Scientist: How does a binder grip a helix whose greasy side chains sit among charged ones, with polar loops alongside? That is the problem posed by this site on the Acinetobacter UPF0102 protein F960_02398.

The target sequence is: MTKKLGDWGEEKAVNVLKQGGYQVLAQNYFSRYGEIDIIALYEQSLLFIEVKTRSKTGYGSANEVISKSKQSKIIKTALCFLENNPQYSDFACQFDVICIDFYQDVAKKVQQDMSKLIYDLEWVENAFTLDQELFTL

The 90-residue minibinder starts as: SNPLYTQVMALGGYRIRIRKYPKDPNKFIADLEGEEYLINVEDYKAIYRNAIEAFDEYTKVDSKEEKDRIMKRYAKKILEILEEARRRNQ

Predicted structure:
């Protein structure tokens, strides 16, 4: 169930990006340091995107914060991507989070038909930034 | 506000920007504080490799003094790459 909802969440994020005119360059991009869920292009910007799929359990859910350890892994993986893709050397870079909240009782009811899953999507641009002493974004 | 249009590496207090060289798709311009170096793809990759290693070490220490030493050490390595590229292009 959690894996199916995680895959569904990434699919929704990709669809929102494409509908917004973003080009998806990669999904589940791996390096020796970690993984980036989605890498996307818009104009002269590279977006390194983490997708969070969570069960919404009440009023006023808190924003999810990416841990410093996870941020470091994402940043190193993004640098690996840039090392291997020099064609983007003049692109701006940003680190985003797409949060997809679904309602737990509805998820149990519609497990067999994901198209009817009720959810909220929040796209947090520049959810974290690279340390200014190493890189400026 | 406007998004950044170029990537900037700030190592040991020096800002390095890398952009495409318009006349040759296999070349890049590395701008170190206004001084430009023509570099090839191998130089580009070596610079990024050093930046990755610097970041990896930087995140493993807490003291400002250790962080500064790491940044200066990798800045020196990158400066050596740039100066070697300049010599090759003479």
């Amino acid at each position: 169930m959690t894996k199916k909802l995680g895959d569904w969440g990434e699919e929704k994020a990709v669809n929102v990006l494409k509908q917004g005119g973003y080009q998806v360059l990669a999904q589940n991009y791996f390096s020796r340091y970690g993984e980036i869920d989605i890498i996307a292009l818009y104009e002269q910007s590279l977006l390194f995107i983490e997708v969070k799929t969570r069960s919404k359990t009440g009023y006023g859910s808190a924003n999810e914060v990416i841990s410093k350890s996870k941020q470091s892994k994402i940043i190193k993986t993004a640098l690996c991507f840039l090392e291997n893709n020099p064609q983007y050397s003049d692109f701006a870079c940003q680190f985003d989070v797409i949060c997809i909240d679904f309602y737990q009782d509805v998820a149990k009811k519609v497990q067999q038909d994901m198209s009817k899953l009720i959810y909220d999507l929040e796209w947090v641009e520049n959810a974290f930034t690279l340390d200014q002493e190493l890189f400026t974004l | 506000s406007n998004p950044l249009y170029t990537q900037v590496m700030a190592l040991g207090g020096y800002r390095i920007r890398i952009r495409k060289y318009p006349k040759d798709p296999n070349k890049f311009i590395a701008d170190l504080e206004g001084e430009e170096y023509l570099i090839n793809v191998e130089d580009y990759k070596a610079i990024y490799r050093n930046a990755i290693e610097a970041f990896d070490e930087y995140t493993k220490v807490d003291s400002k003094e250790e962080k500064d030493r790491i940044m200066k050490r990798y800045a020196k390595k990158i400066l050596e790459i740039l100066e070697e590229a300049r010599r090759r292009n003479q």

Colleague: The binder lays its second helix along that target helix, while its first helix and two strands reach the surrounding surface. All the structures and outcomes here are predictions from a model, and none has been checked by experiment.

Scientist: Take that design as the baseline. What does F28Y do in the binder's second strand?

Colleague: F28 rests on target P86. The variant scores far below the baseline, and the model cannot place it reliably, so there are no contacts to explain why.

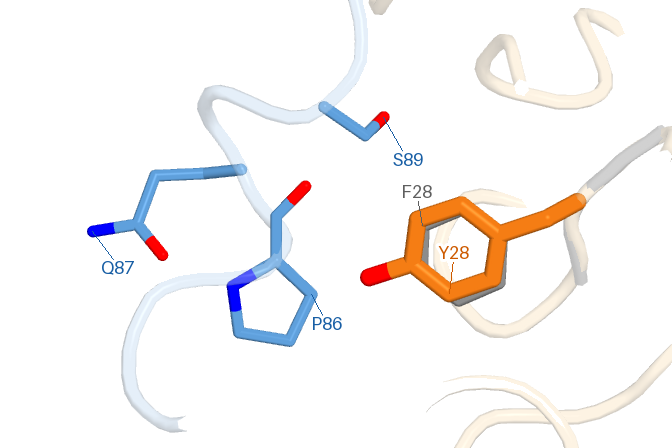
F28Y overlaid on the earlier pose near target P86, Q87 and S89, with the old side chain gray, the new one orange and target residues blue. Only one of the repeated predictions is pictured each time, with dashes for its possible hydrogen bonds; the text follows the consensus of the predictions, so the two can differ.

Scientist: What about I16M, in the first strand?

Colleague: I16 has no lasting contact with the target. The variant comes out ahead in the prediction and becomes the baseline. M16 makes no steady contact either, while target F135 trades binder A51 for A10, so the effect is probably indirect.

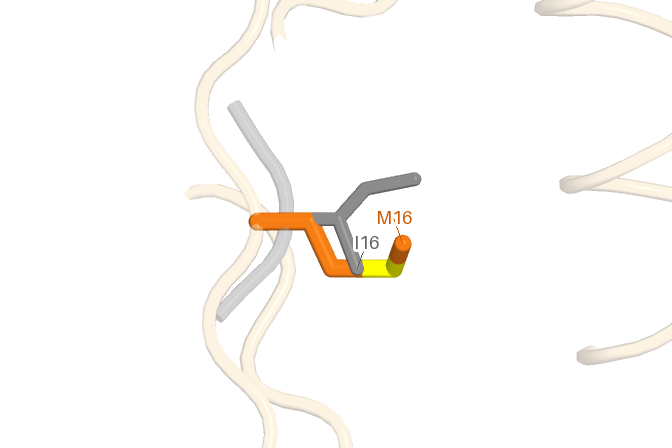
I16M, with no target residue close enough to draw.

Scientist: And F28Y on this new baseline?

Colleague: Here F28 touches target P86 and S89, and the change is predicted to be neutral. Tyrosine keeps only the P86 contact. Its effect seems to depend on the surrounding sequence, and F28 stays.

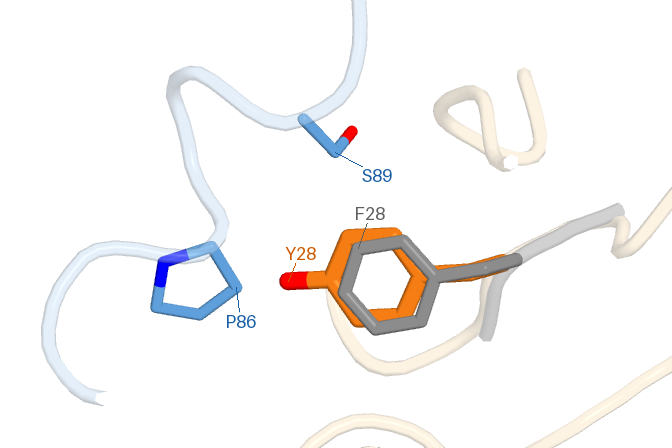
F28Y beside target P86 and S89.

Scientist: What happens with Y48F, in the second helix?

Colleague: Y48 lies against target L79, L82 and E83. Removing its hydroxyl is disfavored by the calculation. F48 keeps the same partners, and target F135 returns from binder A10 to A51, but these contacts offer no clear cause.

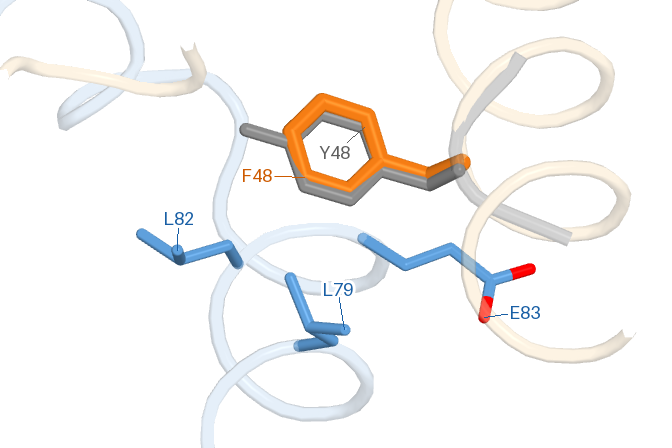
Y48F against target L79, L82 and E83.

Scientist: Further along that helix, how does F55L fare?

Colleague: F55 spans target S72, I75, K76, L134 and F135. The variant scores about level with the baseline and is not kept. Leucine holds only target K76, which also gains a hydrogen bond from binder T59, perhaps offsetting the lost packing.

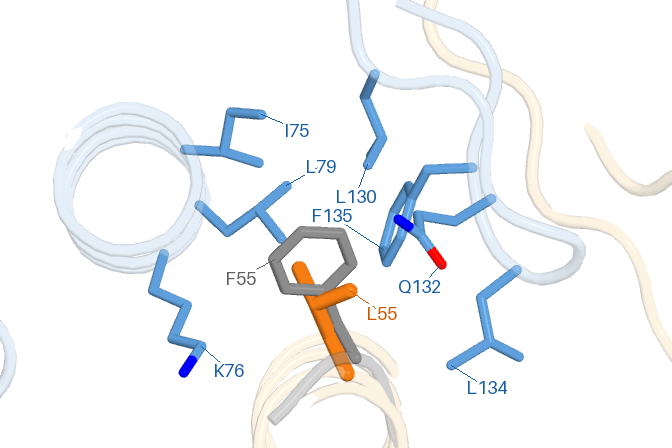
F55L among target residues including I75, K76, L134 and F135.

Scientist: Suppose R19F, F28H and D56E come together.

Colleague: R19, in the first strand, grazes target S89 and D90, and F28 meets target P86 and S89. D56, in the second helix, touches target Y33 and forms a salt bridge with target K76. The combination is predicted to be strongly deleterious. No dependable bound arrangement emerges, and no single change can be blamed.

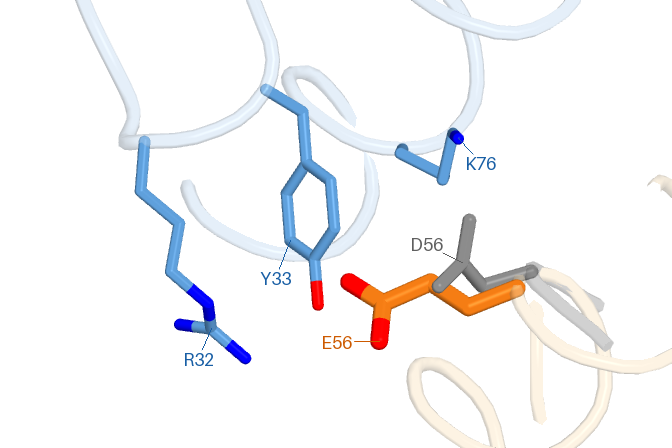
D56E overlaid on the earlier pose near target R32, Y33 and K76.

Scientist: What about Y48F with T59V and Y74L?

Colleague: Y48 covers target L79, L82 and E83, T59 in the same helix just reaches target S72, and Y74 in the third helix has no steady partner on the target. This variant scores above the baseline, so all three changes carry forward.

F48 keeps its partners, V59 packs against target S72 and F135, and L74 stays out of contact. The binder also shifts: its S1 and N2 hydrogen-bond to the backbone of target C93, and its L4 reaches target A78, while A10 leaves target F135 and F55 leaves target L134. Since Y48F alone is disfavored, the gain probably needs one or both companions.

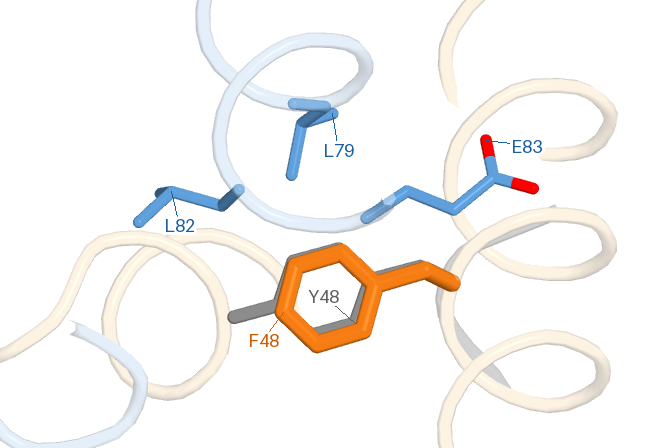
Y48F beside target L79, L82 and E83.

Scientist: How do P3R, Y44N and F55V fare together?

Colleague: P3, in the opening loop, touches target D90 and F91. Y44, in the second helix, contacts target L82, E83, P86 and S89 and hydrogen-bonds to that leucine's backbone. F55 covers target S72, I75, K76 and F135. The variant comes out far behind in the prediction.

R3 bonds to the backbone of target D90, but N44 only brushes target E83, and V55 keeps just target I75 and K76. The binder moves, and its S1 and Q7 lose their bonds to target C93. Losing the Y44 ring is a plausible cause, though it is not isolated.

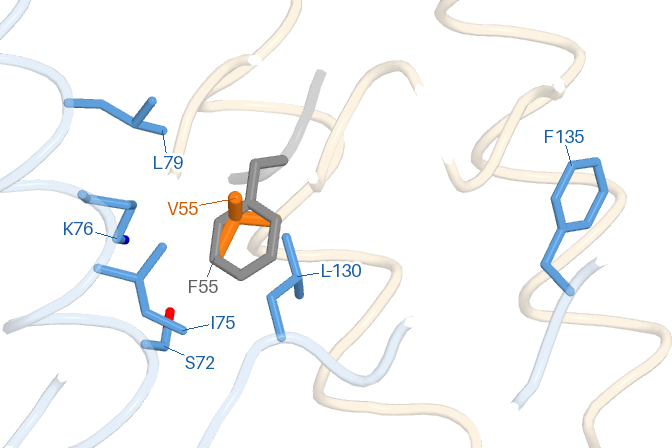
F55V among target residues including S72, I75, K76 and F135.

Scientist: And N2L, in the opening loop?

Colleague: N2 pairs with target C93, backbone to backbone. The calculation has no real preference, so the baseline stands. L2 makes the same hydrogen bond, presumably because it needs no particular side chain.

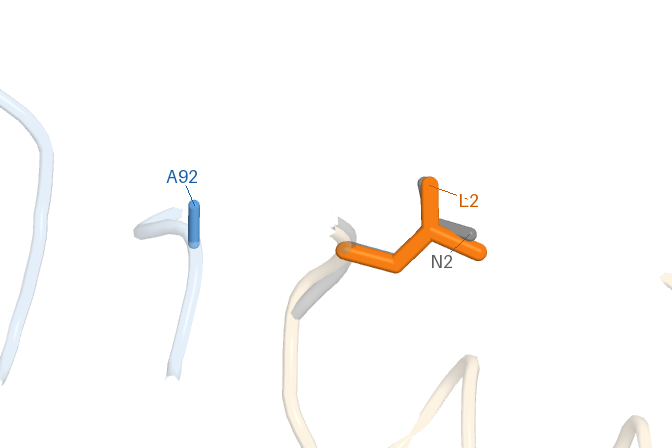
N2L near target A92.

Scientist: What does V8L do in the first helix?

Colleague: V8 sits against target L79. The change is predicted to be neutral and is not adopted. Leucine keeps that contact and appears to serve equally well. Elsewhere, F55 gains target L134 and K20 loses target Q87.

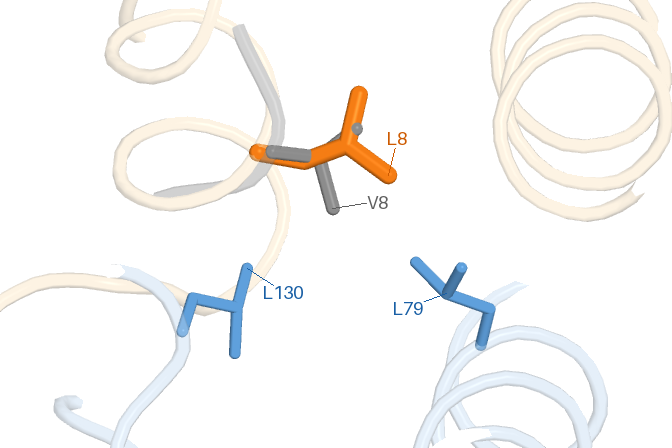
V8L near target L79 and L130.

Scientist: And V8L combined with K20P and E53K?

Colleague: V8 touches target L79, K20 in the first strand touches target Q87, and E53 in the second helix has no regular target contact. The variant scores about even, leaving the baseline in place. L8 keeps its partner, P20 skims the target loop, and K53 stays clear. New links may compensate: binder R17 forms a salt bridge with target D90, while binder I18 and K45 hydrogen-bond to target S89 and E83, respectively.

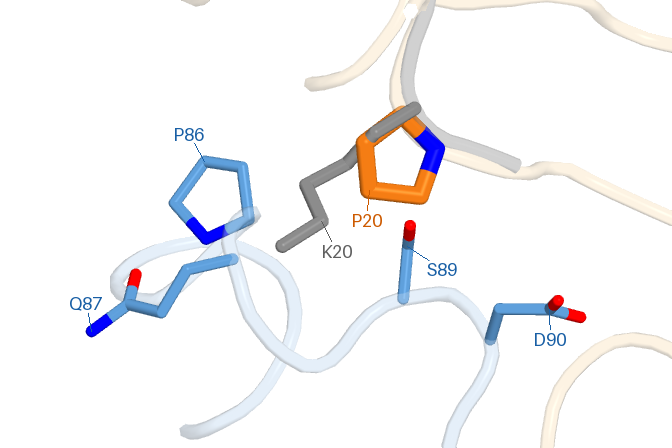
K20P beside target P86, Q87, S89 and D90.

Scientist: What about L4W, in the first helix?

Colleague: L4 nestles among target A78, L79, L82, C93, F95 and L130. Tryptophan is heavily disfavored by the calculation. It reaches only target C93, F95 and L130, and binder S1, N2 and Q7 all lose their hydrogen bonds to target C93. The ring is probably too bulky for this pocket and displaces the neighboring backbone.

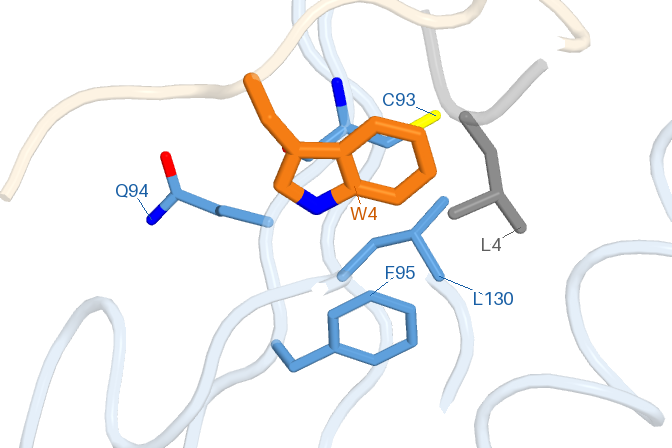
L4W near target C93, Q94, F95 and L130, with the old binder overlaid on the new pose.

Scientist: How does I52V fare in the second helix?

Colleague: I52 contacts target Y33, L79 and C80. The prediction is roughly a tie, and isoleucine stays. Valine exchanges target C80 for K76, and binder D56 picks up target Y33, suggesting that the packing can adjust to a smaller residue.

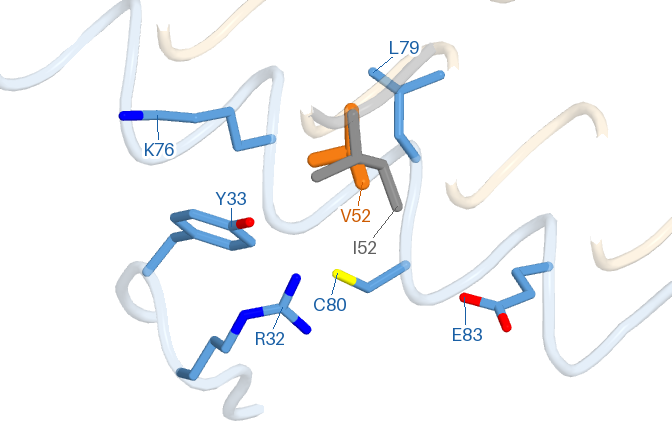
I52V among target residues including Y33, K76, L79 and C80.

Scientist: What of V8I, L11Y and R19W together?

Colleague: V8 meets target L79, L11 in the same helix meets target L130 and F135, and R19 lightly touches target S89 and D90. This variant scores far below the baseline. Yet I8 keeps its partner, Y11 adds hydrogen bonds to the backbone of target L130 and D131, and W19 lies on target D90. The contacts do not explain the drop.

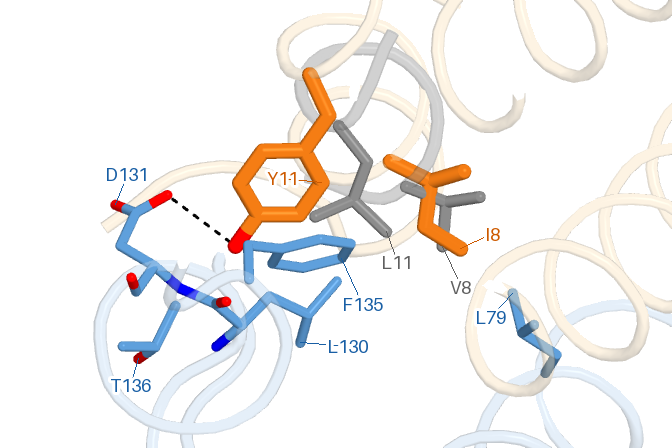
L11Y and V8I near target L79, L130, D131, F135 and T136.

Scientist: And R49A, in the second helix?

Colleague: R49 forms a salt bridge with target E83. The change is predicted to be deleterious. Alanine hardly reaches the glutamate, and binder S1 loses its bond to target C93. The missing charge pair is the likely cost.

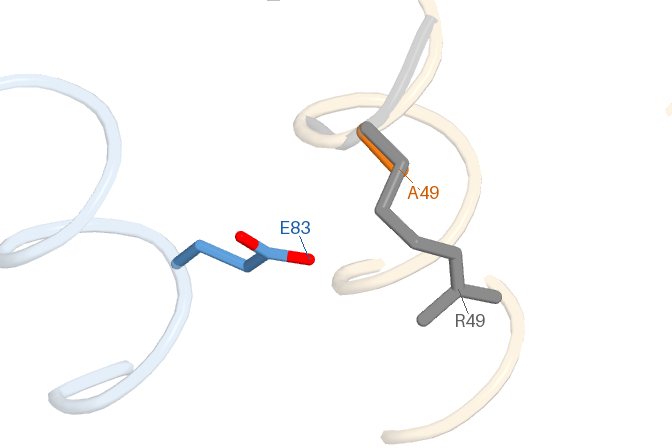
R49A beside target E83.

Scientist: What does Y5I do in the first helix?

Colleague: Y5 has no persistent target contact. The change is predicted to be beneficial and joins the baseline. I5 has none either, but V8 gains target L130 and K45 hydrogen-bonds to the backbone of target E83. Isoleucine may help by altering how the helices settle.

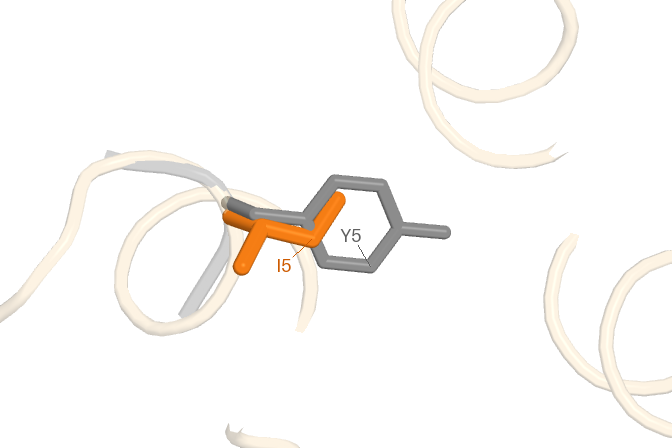
Y5I, with no target residue near enough to show.

Scientist: Suppose L4I, V8W and D56W are combined.

Colleague: L4 fills its pocket, V8 touches target L79 and L130, and D56 pairs with target K76. The variant comes out behind in the prediction. I4 loses target F95 and L130, W8 moves to target L134, and W56 touches target K76 without a salt bridge. Poorer pocket filling or the lost charge could contribute, but the changes cannot be separated.

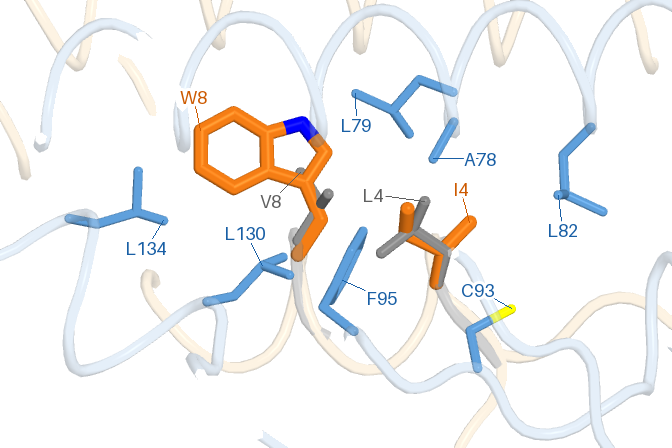
L4I and V8W among target residues including L79, F95, L130 and L134.

Scientist: What about N2L, F55Y and K77I?

Colleague: N2 bonds to target C93, F55 covers target S72, I75, K76 and L130, and K77 in the third helix makes no steady target contact. The set is neither favored nor disfavored, so it is not carried forward. L2 keeps the backbone bond, Y55 loses only target L130, and I77 stays clear, so the interface seems largely preserved.

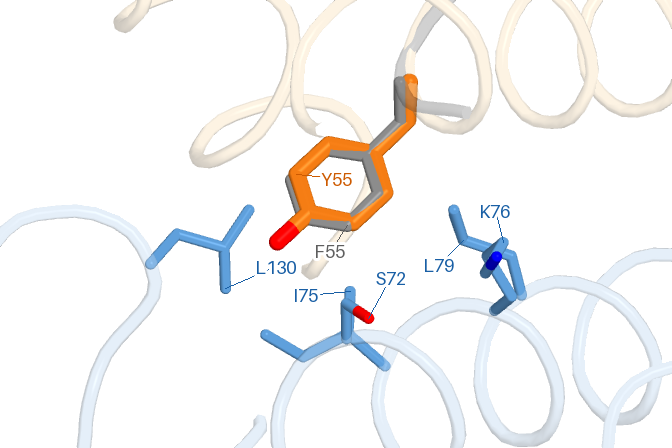
F55Y near target S72, I75, K76, L79 and L130.

Scientist: And R19K?

Colleague: R19 only skims target S89 and D90. The variant scores about the same as the baseline, which stays. Lysine rests against target D90 and retains the positive charge, which may be why little changes.

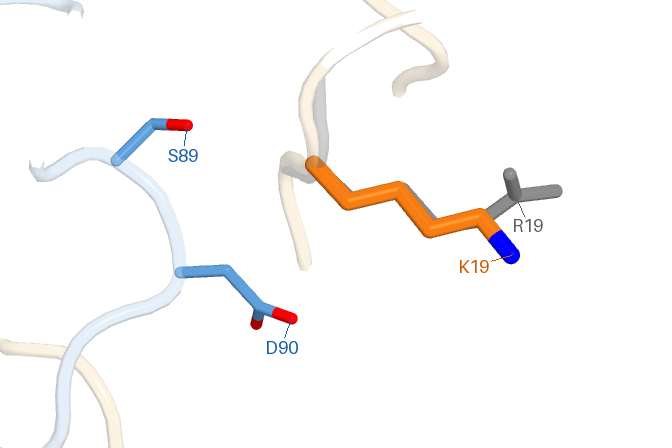
R19K beside target S89 and D90.

Scientist: Which design is best overall?

Colleague: The one carrying Y5I, I16M, Y48F, T59V and Y74L. It scores far above the start, and its interface is predicted with confidence.

Its sequence is: SNPLITQVMALGGYRMRIRKYPKDPNKFIADLEGEEYLINVEDYKAIFRNAIEAFDEYVKVDSKEEKDRIMKRLAKKILEILEEARRRNQ

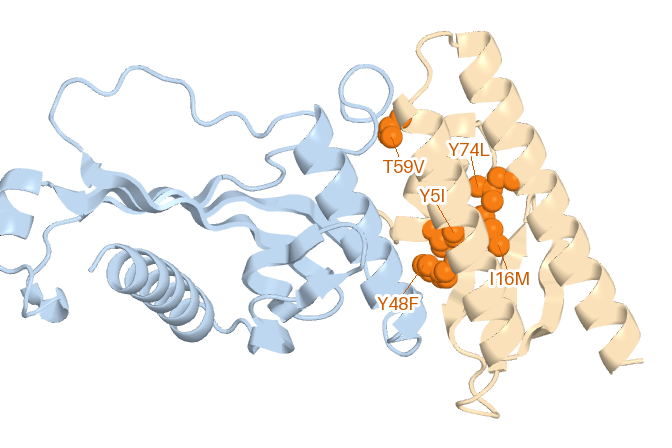
The final complex, with the target pale blue, the binder pale orange and side chains that differ from the start as orange spheres.

Scientist: So what does this target want from a binder?

Colleague: The predictions favor leucine at binder position 4, in the pocket that includes target L79, L82 and F95, with nearby hydrogen bonds to the backbone of target C93. Binder Y44, F48, I52 and F55 lay aromatic and aliphatic side chains along the target helix, flanked by salt bridges from R49 to target E83 and from D56 to target K76. Only the first bridge is supported by a single change.

There is room for leucine at binder position 2 or 8, valine at 52, and leucine or, in combination, tyrosine at 55. Positions without direct contact also count, as I5 and M16 show.

The predictions argue against tryptophan at 4, alanine at 49 and, less certainly, giving up the ring at 44. Extra contacts do not guarantee a gain, and changes such as F28Y and Y48F need judging in the sequence that will carry them.